# Tuning a helical minibinder against a bacterial DUF4920 protein

The target is a bacterial DUF4920 domain-containing protein, and the sequence here may cover just one domain of it.

Target sequence: MKGFNILLVFLFGFFSCFAQKDSKILPSKDTNSGTYYGEEFTVDAVDLEKEVWQKYTSMAISDSLHVQFKTKVKEVCKVKGCWMIVELPEGEQAMVRFKNYGFFMPSDISEKEVVLNGLAFVEEMSVEDQKHYAKDASKSADEIAKILTPKRTFSFEASGVLVPN

The binding site runs across several strands, their neighboring loops and a helix. The binder is a 66-residue miniprotein with two helices joined by a loop.

Starting binder: MTDEELEERLEERMEELRRVPNKLFYIRDYPSYPPEKVDRLYEIAMPLLEEVRALQEEIEERIKSQ

This is the structural model for those sequences.
Amino acid sequence: MKGFNILLVFLFGFFSCFAQKDSKILPSKDTNSGTYYGEEFTVDAVDLEKEVWQKYTSMAISDSLHVQFKTKVKEVCKVKGCWMIVELPEGEQAMVRFKNYGFFMPSDISEKEVVLNGLAFVEEMSVEDQKHYAKDASKSADEIAKILTPKRTFSFEASGVLVPN
Amino acid sequence: MTDEELEERLEERMEELRRVPNKLFYIRDYPSYPPEKVDRLYEIAMPLLEEVRALQEEIEERIKSQ
């Protein structure tokens, strides 16, 4: 009766279910090096804006990369800090979301440098969405008609953020 | 509501919430974008975030009660 791969089935089921979902709100933690929001992490091998930008420009839509990313905060969501926008080179910006919405950023950190720990990835904004936003921005029908291709956008899912002292 | 229905609803609400900052990301380069429309985006985001939180808490409570 033995000799077939029942053992392989057991391994897949156990690891998948247990580690991935934590919806608990994580309190901030003050340390000598700064304040951690979300999961605390060891600062190691930090990429600067140029290095992360090289990674973003070489990604496919299906790619994600785990990085620590030092950058400047440009804007924080006025609704409990549930997202923020950070600086990239070439006048570009990245949208930062927080893993499972499990922590928030204070609204008063605009223009501060932070270290993000998490996943960098690229998304596409559809032609349909771009047209909808352009219409809301009072663009003319001629301008809207020129929107023909998806737009690449740069995203980051942070599991933790360090705001240095 | 079943556990599967809760998880599906959570995913739907998180996707709706995700679209709000996508719009902000598109419009941030528009100096003429009306500020009252930006305020309305935040007004849409608050109840979405509250529902996402409530669904997360319900799922967490069900896991603890196992």
């Amino acid at each position: 009766m033995k000799g077939f791969n029942i053992l392989l089935v057991f391994l897949f089921g156990f690891f998948s279910c247990f580690a991935q979902k934590d919806s608990k709100i994580l309190p901030s933690k003050d340390t000598n090096s700064g304040t951690y929001y979300g999961e605390e992490f060891t600062v190691d091998a930090v990429d600067l804006e140029k290095e992360v930008w090289q990674k973003y420009t070489s990604m496919a839509i299906s790619d994600s990369l785990h990085v620590q990313f030092k950058t400047k905060v440009k804007e924080v969501c006025k609704v409990k800090g549930c997202w923020m926008i950070v600086e990239l080179p070439e006048g570009e910006q990245a949208m930062v979301r927080f893993k499972n919405y499990g922590f928030f950023m204070p609204s008063d950190i605009s223009e501060k440098e932070v270290v993000l720990n998490g996943l960098a990835f690229v998304e596409e904004m559809s032609v349909e969405d771009q047209k909808h936003y352009a219409k809301d921005a009072s663009k003319s029908a001629d301008e809207i008609a020129k929107i023909l291709t998806p737009k690449r956008t740069f995203s980051f899912e942070a599991s933790g953020v360090l705001v240095p002292n | 509501m079943t556990d599967e229905e809760l998880e599906e609803r959570l995913e739907e609400r998180m996707e709706e919430l995700r679209r709000v900052p996508n719009k902000l990301f598109y419009i941030r380069d528009y100096p003429s974008y009306p500020p009252e429309k930006v305020d309305r985006l935040y007004e849409i985001a608050m109840p979405l975030l509250e529902e996402v939180r409530a669904l997360q808490e319900e799922i967490e409570e069900r896991i603890k009660s196992q």

On the target, W83, I85 and M95 form a hydrophobic patch, Y101 and F104 offer aromatic surface on a loop, and the helix presents Y133 and D136. Every binding verdict below comes from scoring predicted structures, so neither structures nor outcomes are measured. Substitutions are always in the binder, and target residues are labeled as such.

## Design 1: L17A

L17, in the first helix, rests against target Y101. Binding-wise, the L17A variant is predicted to be impaired. Alanine hardly reaches the ring, and L49 also loses contact with target F104. Leucine's bulk probably helps seat the binder on this aromatic loop, and L17 stays.

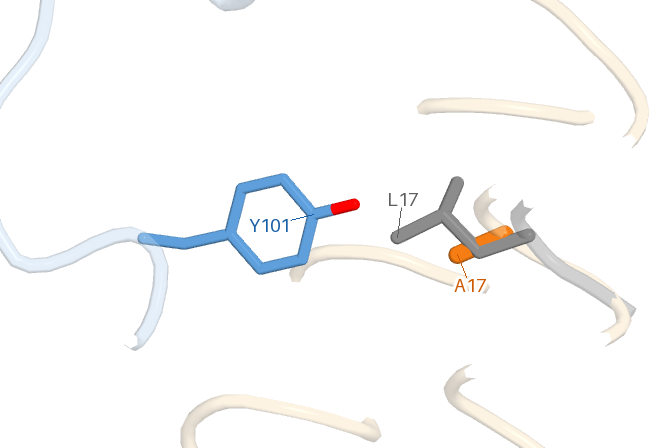
L17A near target Y101, with the old binder laid onto the new pose, the old side chain in gray, the new one in orange and the target in blue. Here and below, any dashes link polar atoms that lie close in one sampled model; only those that persist from model to model count as bonds in the text.

## Design 2: Y42Q and L49F

In the second helix, Y42 hydrogen-bonds to target E75 and lies against target C77, K78, V79 and W83, while L49 touches target C82 and F104. The pair, when placed in the running best, unfavorably shifts predicted binding.

Q42 only grazes the tyrosine's partners, and F49 meets target K80, Y101 and F104. Lost aromatic packing at 42 is a plausible cause, but the two effects can't be separated.

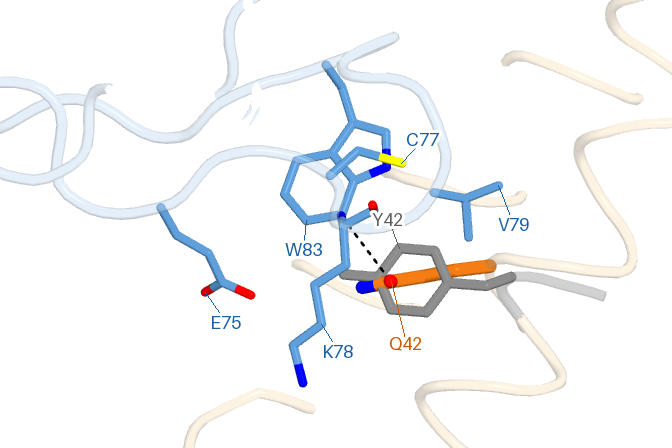
Y42Q beside target E75, C77, K78, V79 and W83.

## Design 3: P21Y and F25L

Both sit in the first helix, where P21 contacts target W83 and M95, and F25 covers target I85, Q93, A94, M95 and T153. When these substitutions are introduced into the running best, computed binding declines. The binder can't be placed reliably, so there are no contacts to explain why.

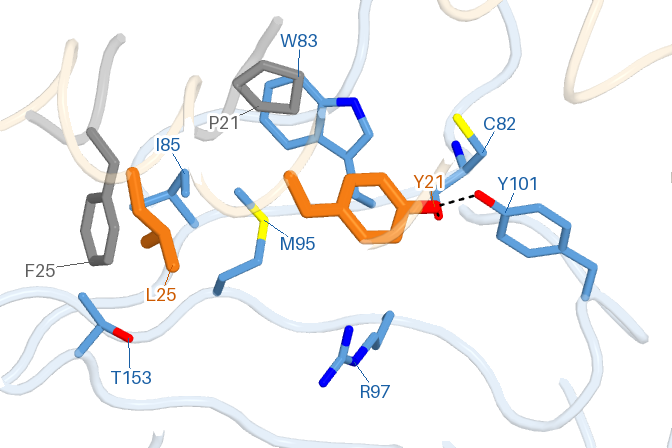
P21Y and F25L near target W83, I85, M95 and Y101.

## Design 4: P21N

This time the proline against target W83 and M95 changes on its own. Bottom line on P21N: greatly improved predicted binding, making this the running best.

N21 keeps the packing against target W83 and adds a hydrogen bond that proline's side chain cannot make. Removing a proline may also relax the helix, which would fit the new contacts of Y26, I27 and Y30 with target T153, Y133 and Q130, respectively.

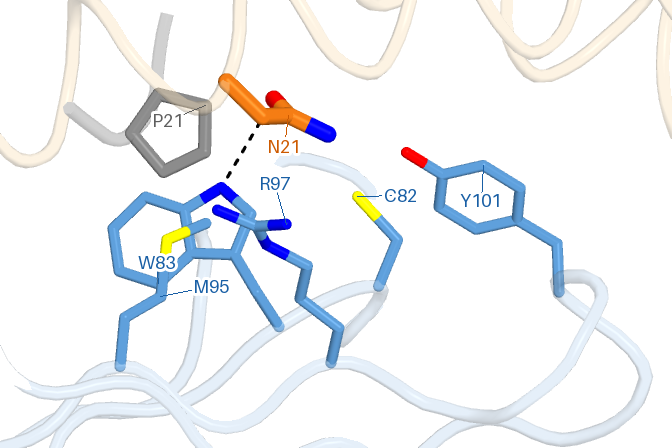
P21N among target C82, W83, M95, R97 and Y101.

## Design 5: D29E

D29 ends the first helix and forms a salt bridge with target K151. Taken alone, the D29E variant is expected to bind about as tightly as the running best. Glutamate keeps the bridge, though it also approaches the like-charged target E92. Either acid seems to serve, and D29 stays.

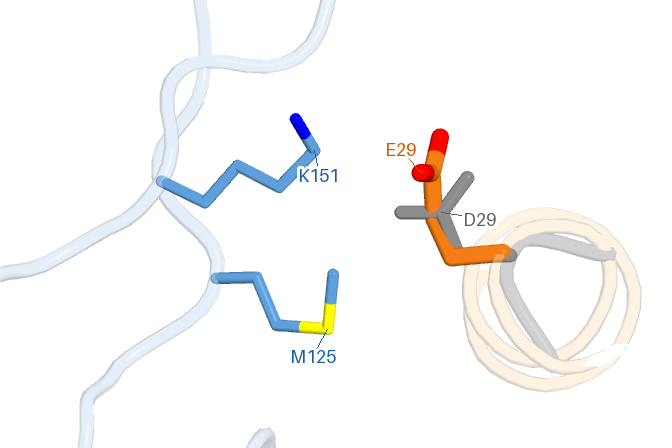
D29E beside target M125 and K151.

## Design 6: N22W

N22, in the first helix, hydrogen-bonds to target R97. Binding-wise, the N22W variant is modelled as impaired.

Tryptophan spreads over target M95, E123, M125 and T153, but the hydrogen bond goes, and L24 and F25 lose target W83 and A94, respectively. The large ring may gain its contacts at its neighbors' expense.

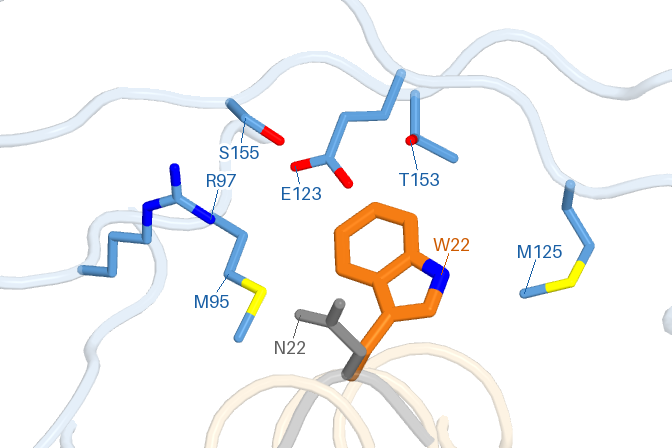
N22W near target M95, R97, E123, M125 and T153.

## Design 7: N22R and K23R

N22 has its hydrogen bond to target R97, and the adjacent K23 leans on target Y133. The two arginines, when placed in the running best, favorably shift predicted binding. Both are carried forward with P21N.

R22 forms a salt bridge with target E123, despite lying near the positive target R97, while R23 only brushes target Y133. Nearby, F25 gains target W83 and Y26 hydrogen-bonds to target T153. The bridge is an attractive explanation, though either substitution could contribute.

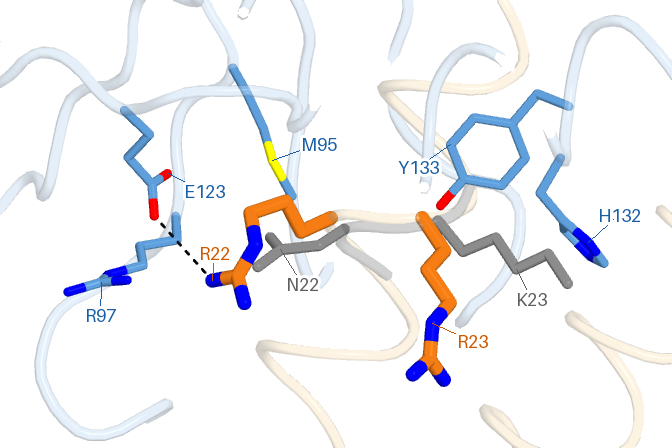
N22R and K23R with target R97, E123 and Y133.

## Design 8: Y33S and I59Y

Loop residue Y33 touches target Y133 and hydrogen-bonds to target D136, while I59, in the second helix, contacts target K24. When this pair is introduced into the running best, predicted binding declines sharply.

S33 instead meets target A137, with a backbone-to-backbone hydrogen bond, and Y59 touches target K21 and K24. E7 loses its salt bridge to target K24. Less aromatic cover on the target helix, extra bulk at 59, or both could be responsible.

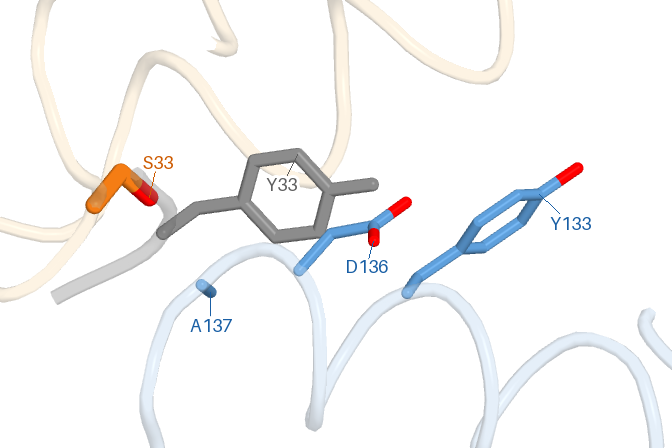
Y33S beside target Y133, D136 and A137.

## Design 9: Y26I and S32K

Y26, in the first helix, lies against target M125, Y133 and T153, hydrogen-bonding to the last. Loop residue S32 just skims target A137. Bottom line on this pair: predicted binding is essentially unaffected, and neither is kept.

I26 retains target M125 and Y133, and K32 makes little contact. Hydrophobic packing at 26 may matter more than the hydrogen bond.

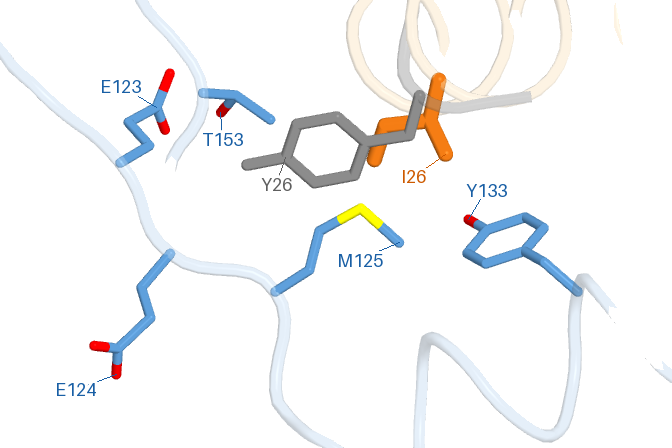
Y26I near target M125, Y133 and T153.

## Design 10: R22H

R22 pairs with target E123, close to target R97. Taken alone, the R22H variant is predicted to bind less tightly than the running best.

Histidine touches target M125 and hydrogen-bonds to target T153, but the salt bridge is gone. Being shorter and mostly neutral, it probably can't replace arginine's reach and charge.

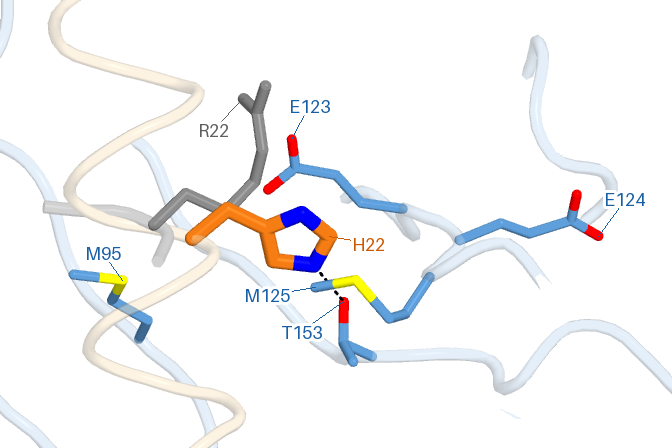
R22H near target E123, M125 and T153.

## Design 11: F25L

In the running best, F25 sits on target W83, I85, A94 and M95. Binding-wise, the F25L variant is predicted to be severely impaired.

Leucine keeps all of those but target A94. Beside it, L24 loses target W83 and Y26 loses its hydrogen bond to target T153. The patch seems to need the broad, flat ring, which may also position its neighbors.

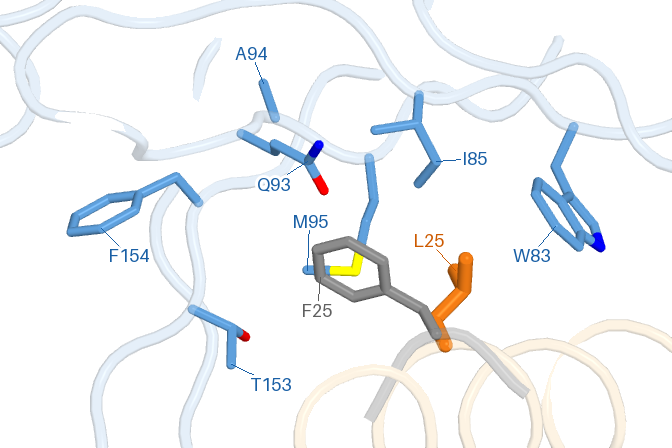
F25L against target W83, I85, A94 and M95.

## Design 12: L24H and I63K

L24, in the first helix, touches target W83, and I63, late in the second, touches target K21. These substitutions leave computed binding about where it was, and neither is kept.

H24 still meets target W83, while K63 only grazes target Q20 and S23. Histidine apparently supplies enough packing, and the contact at 63 looks dispensable.

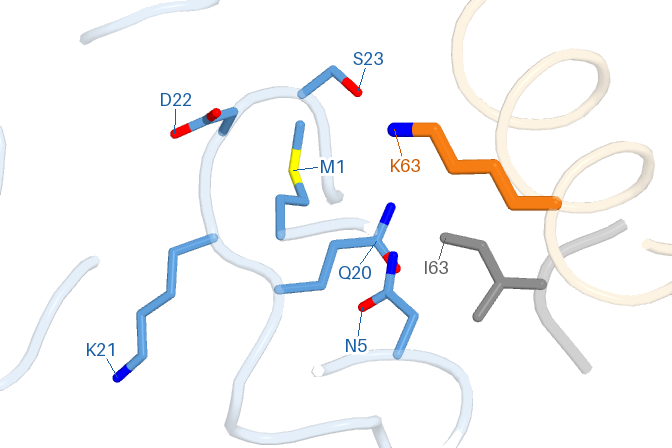
I63K near target Q20, K21, D22 and S23.

## Design 13: N21E and I63K

N21 hydrogen-bonds to target W83, and I63 rests on target K21. When both substitutions enter the running best, modelled binding declines.

E21 contacts target W83, M95 and Y101, but its hydrogen bond moves to the tyrosine. K63 finds no lasting partner. Since I63K is tolerated alongside L24H, suspicion falls on glutamate's charge, length or changed hydrogen bonding.

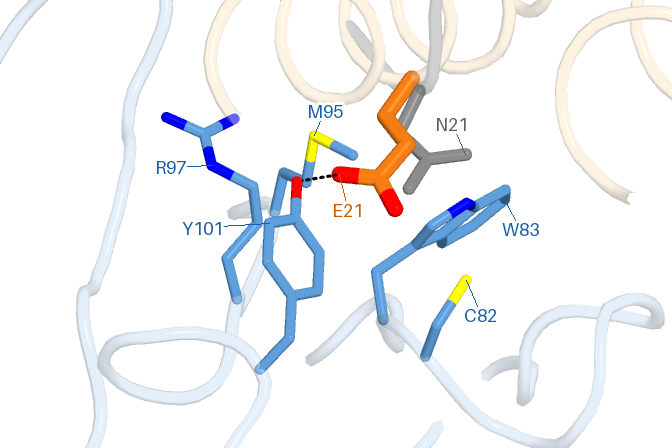
N21E among target W83, M95 and Y101.

## Design 14: Q56E

Q56, in the second helix, touches target K24 and I25 and hydrogen-bonds to the backbone of target N100 and Y101. Taken alone, the Q56E variant is expected to bind about as tightly as the running best, so Q56 stays.

Glutamate keeps the packing but loses those hydrogen bonds. New contacts, including one from R53 to the backbone of target G102, may compensate.

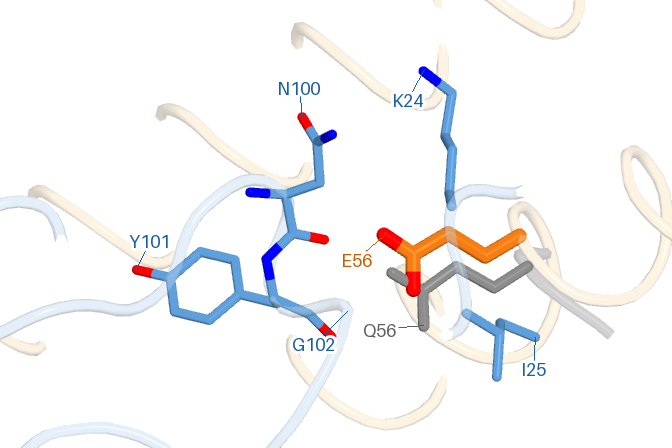
Q56E near target K24, I25, N100 and Y101.

## Design 15: K37R

K37, early in the second helix, forms a salt bridge with target D136. Binding-wise, the K37R variant is predicted to be about unchanged, and lysine stays. Arginine touches the aspartate without forming the bridge, suggesting that this charge pair isn't essential.

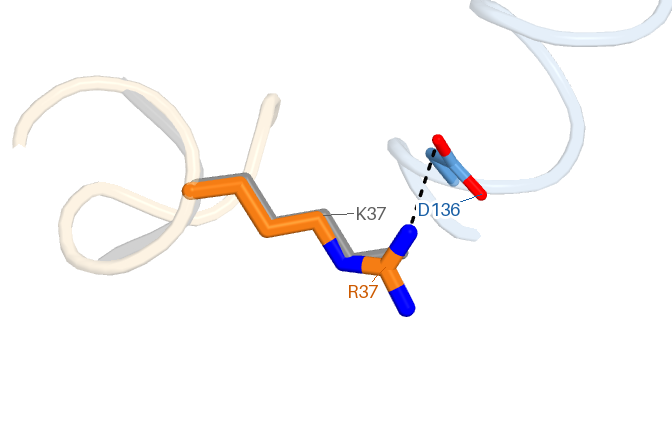
K37R beside target D136.

## Design 16: N21D and R53Q

N21 hydrogen-bonds to target W83. R53, in the second helix, bonds to the backbone of target Y101 and lies against target F104. The pair, when placed in the running best, unfavorably shifts predicted binding.

The binder shifts position, with D21 hydrogen-bonding to target W83 and Y101, and Q53 scarcely reaching target K80 and F104. Keeping the tryptophan bond is evidently not enough. The cost could come from negative charge at 21 or from losing arginine's contacts.

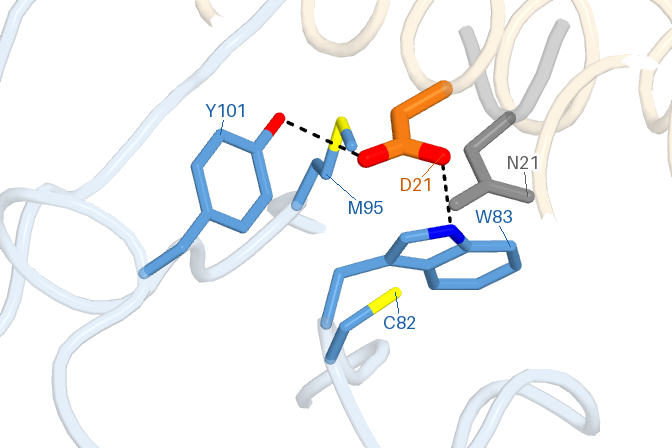
N21D among target C82, W83, M95 and Y101.

## Design 17: L17I and K37T

L17 rests on target Y101, and K37 pairs with target D136. When these substitutions are introduced into the running best, computed binding declines steeply.

I17 still touches target Y101, and T37 hydrogen-bonds to the backbone of target D136, so the local contacts don't explain so large a drop. Both new residues are beta-branched and may strain their helices, which could account for F25 losing target W83.

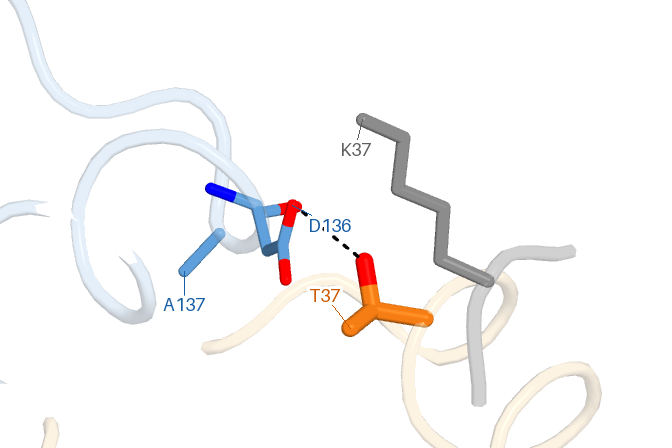
K37T beside target D136 and A137.

## The overall best

Design 7 comes out on top. It carries P21N, N22R and K23R, and is predicted to bind far better than the start, with a confidently modelled interface.

Final binder: MTDEELEERLEERMEELRRVNRRLFYIRDYPSYPPEKVDRLYEIAMPLLEEVRALQEEIEERIKSQ

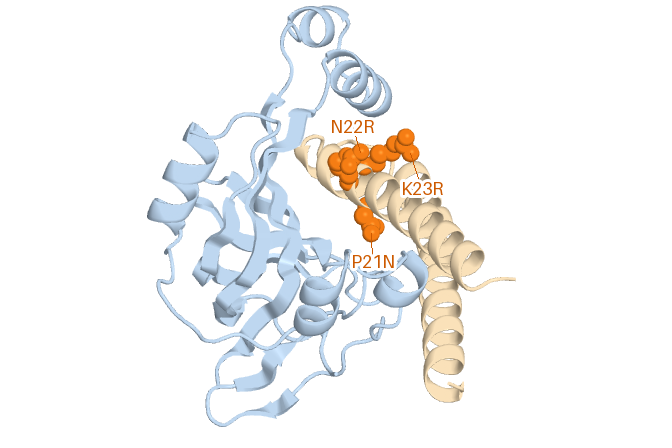
The whole final complex, with the target in pale blue, the binder in pale orange and the side chains changed by P21N, N22R and K23R as orange spheres.

## What this target wants from a binder

The predictions favor a first helix anchored on the patch around target W83. That means phenylalanine at 25 for broad packing, a small neutral amide at 21 to hydrogen-bond to the tryptophan, and arginine at 22 to reach target E123. Leucine at 17 is favored against target Y101.

They also favor keeping Y33 on the target helix, Y42, L49 and R53 along the target loops, and I59 by target K24, although that evidence comes only from paired substitutions. Positions 24, 26, 29, 32, 56 and 63 tolerate the replacements tried, and 37 accepts arginine, all without predicted gain.

The models argue against shrinking 17 or 25 and against tryptophan or histidine at 22. Less certainly, they disfavor acids or tyrosine at 21, and beta-branched residues at 17 and 37 together.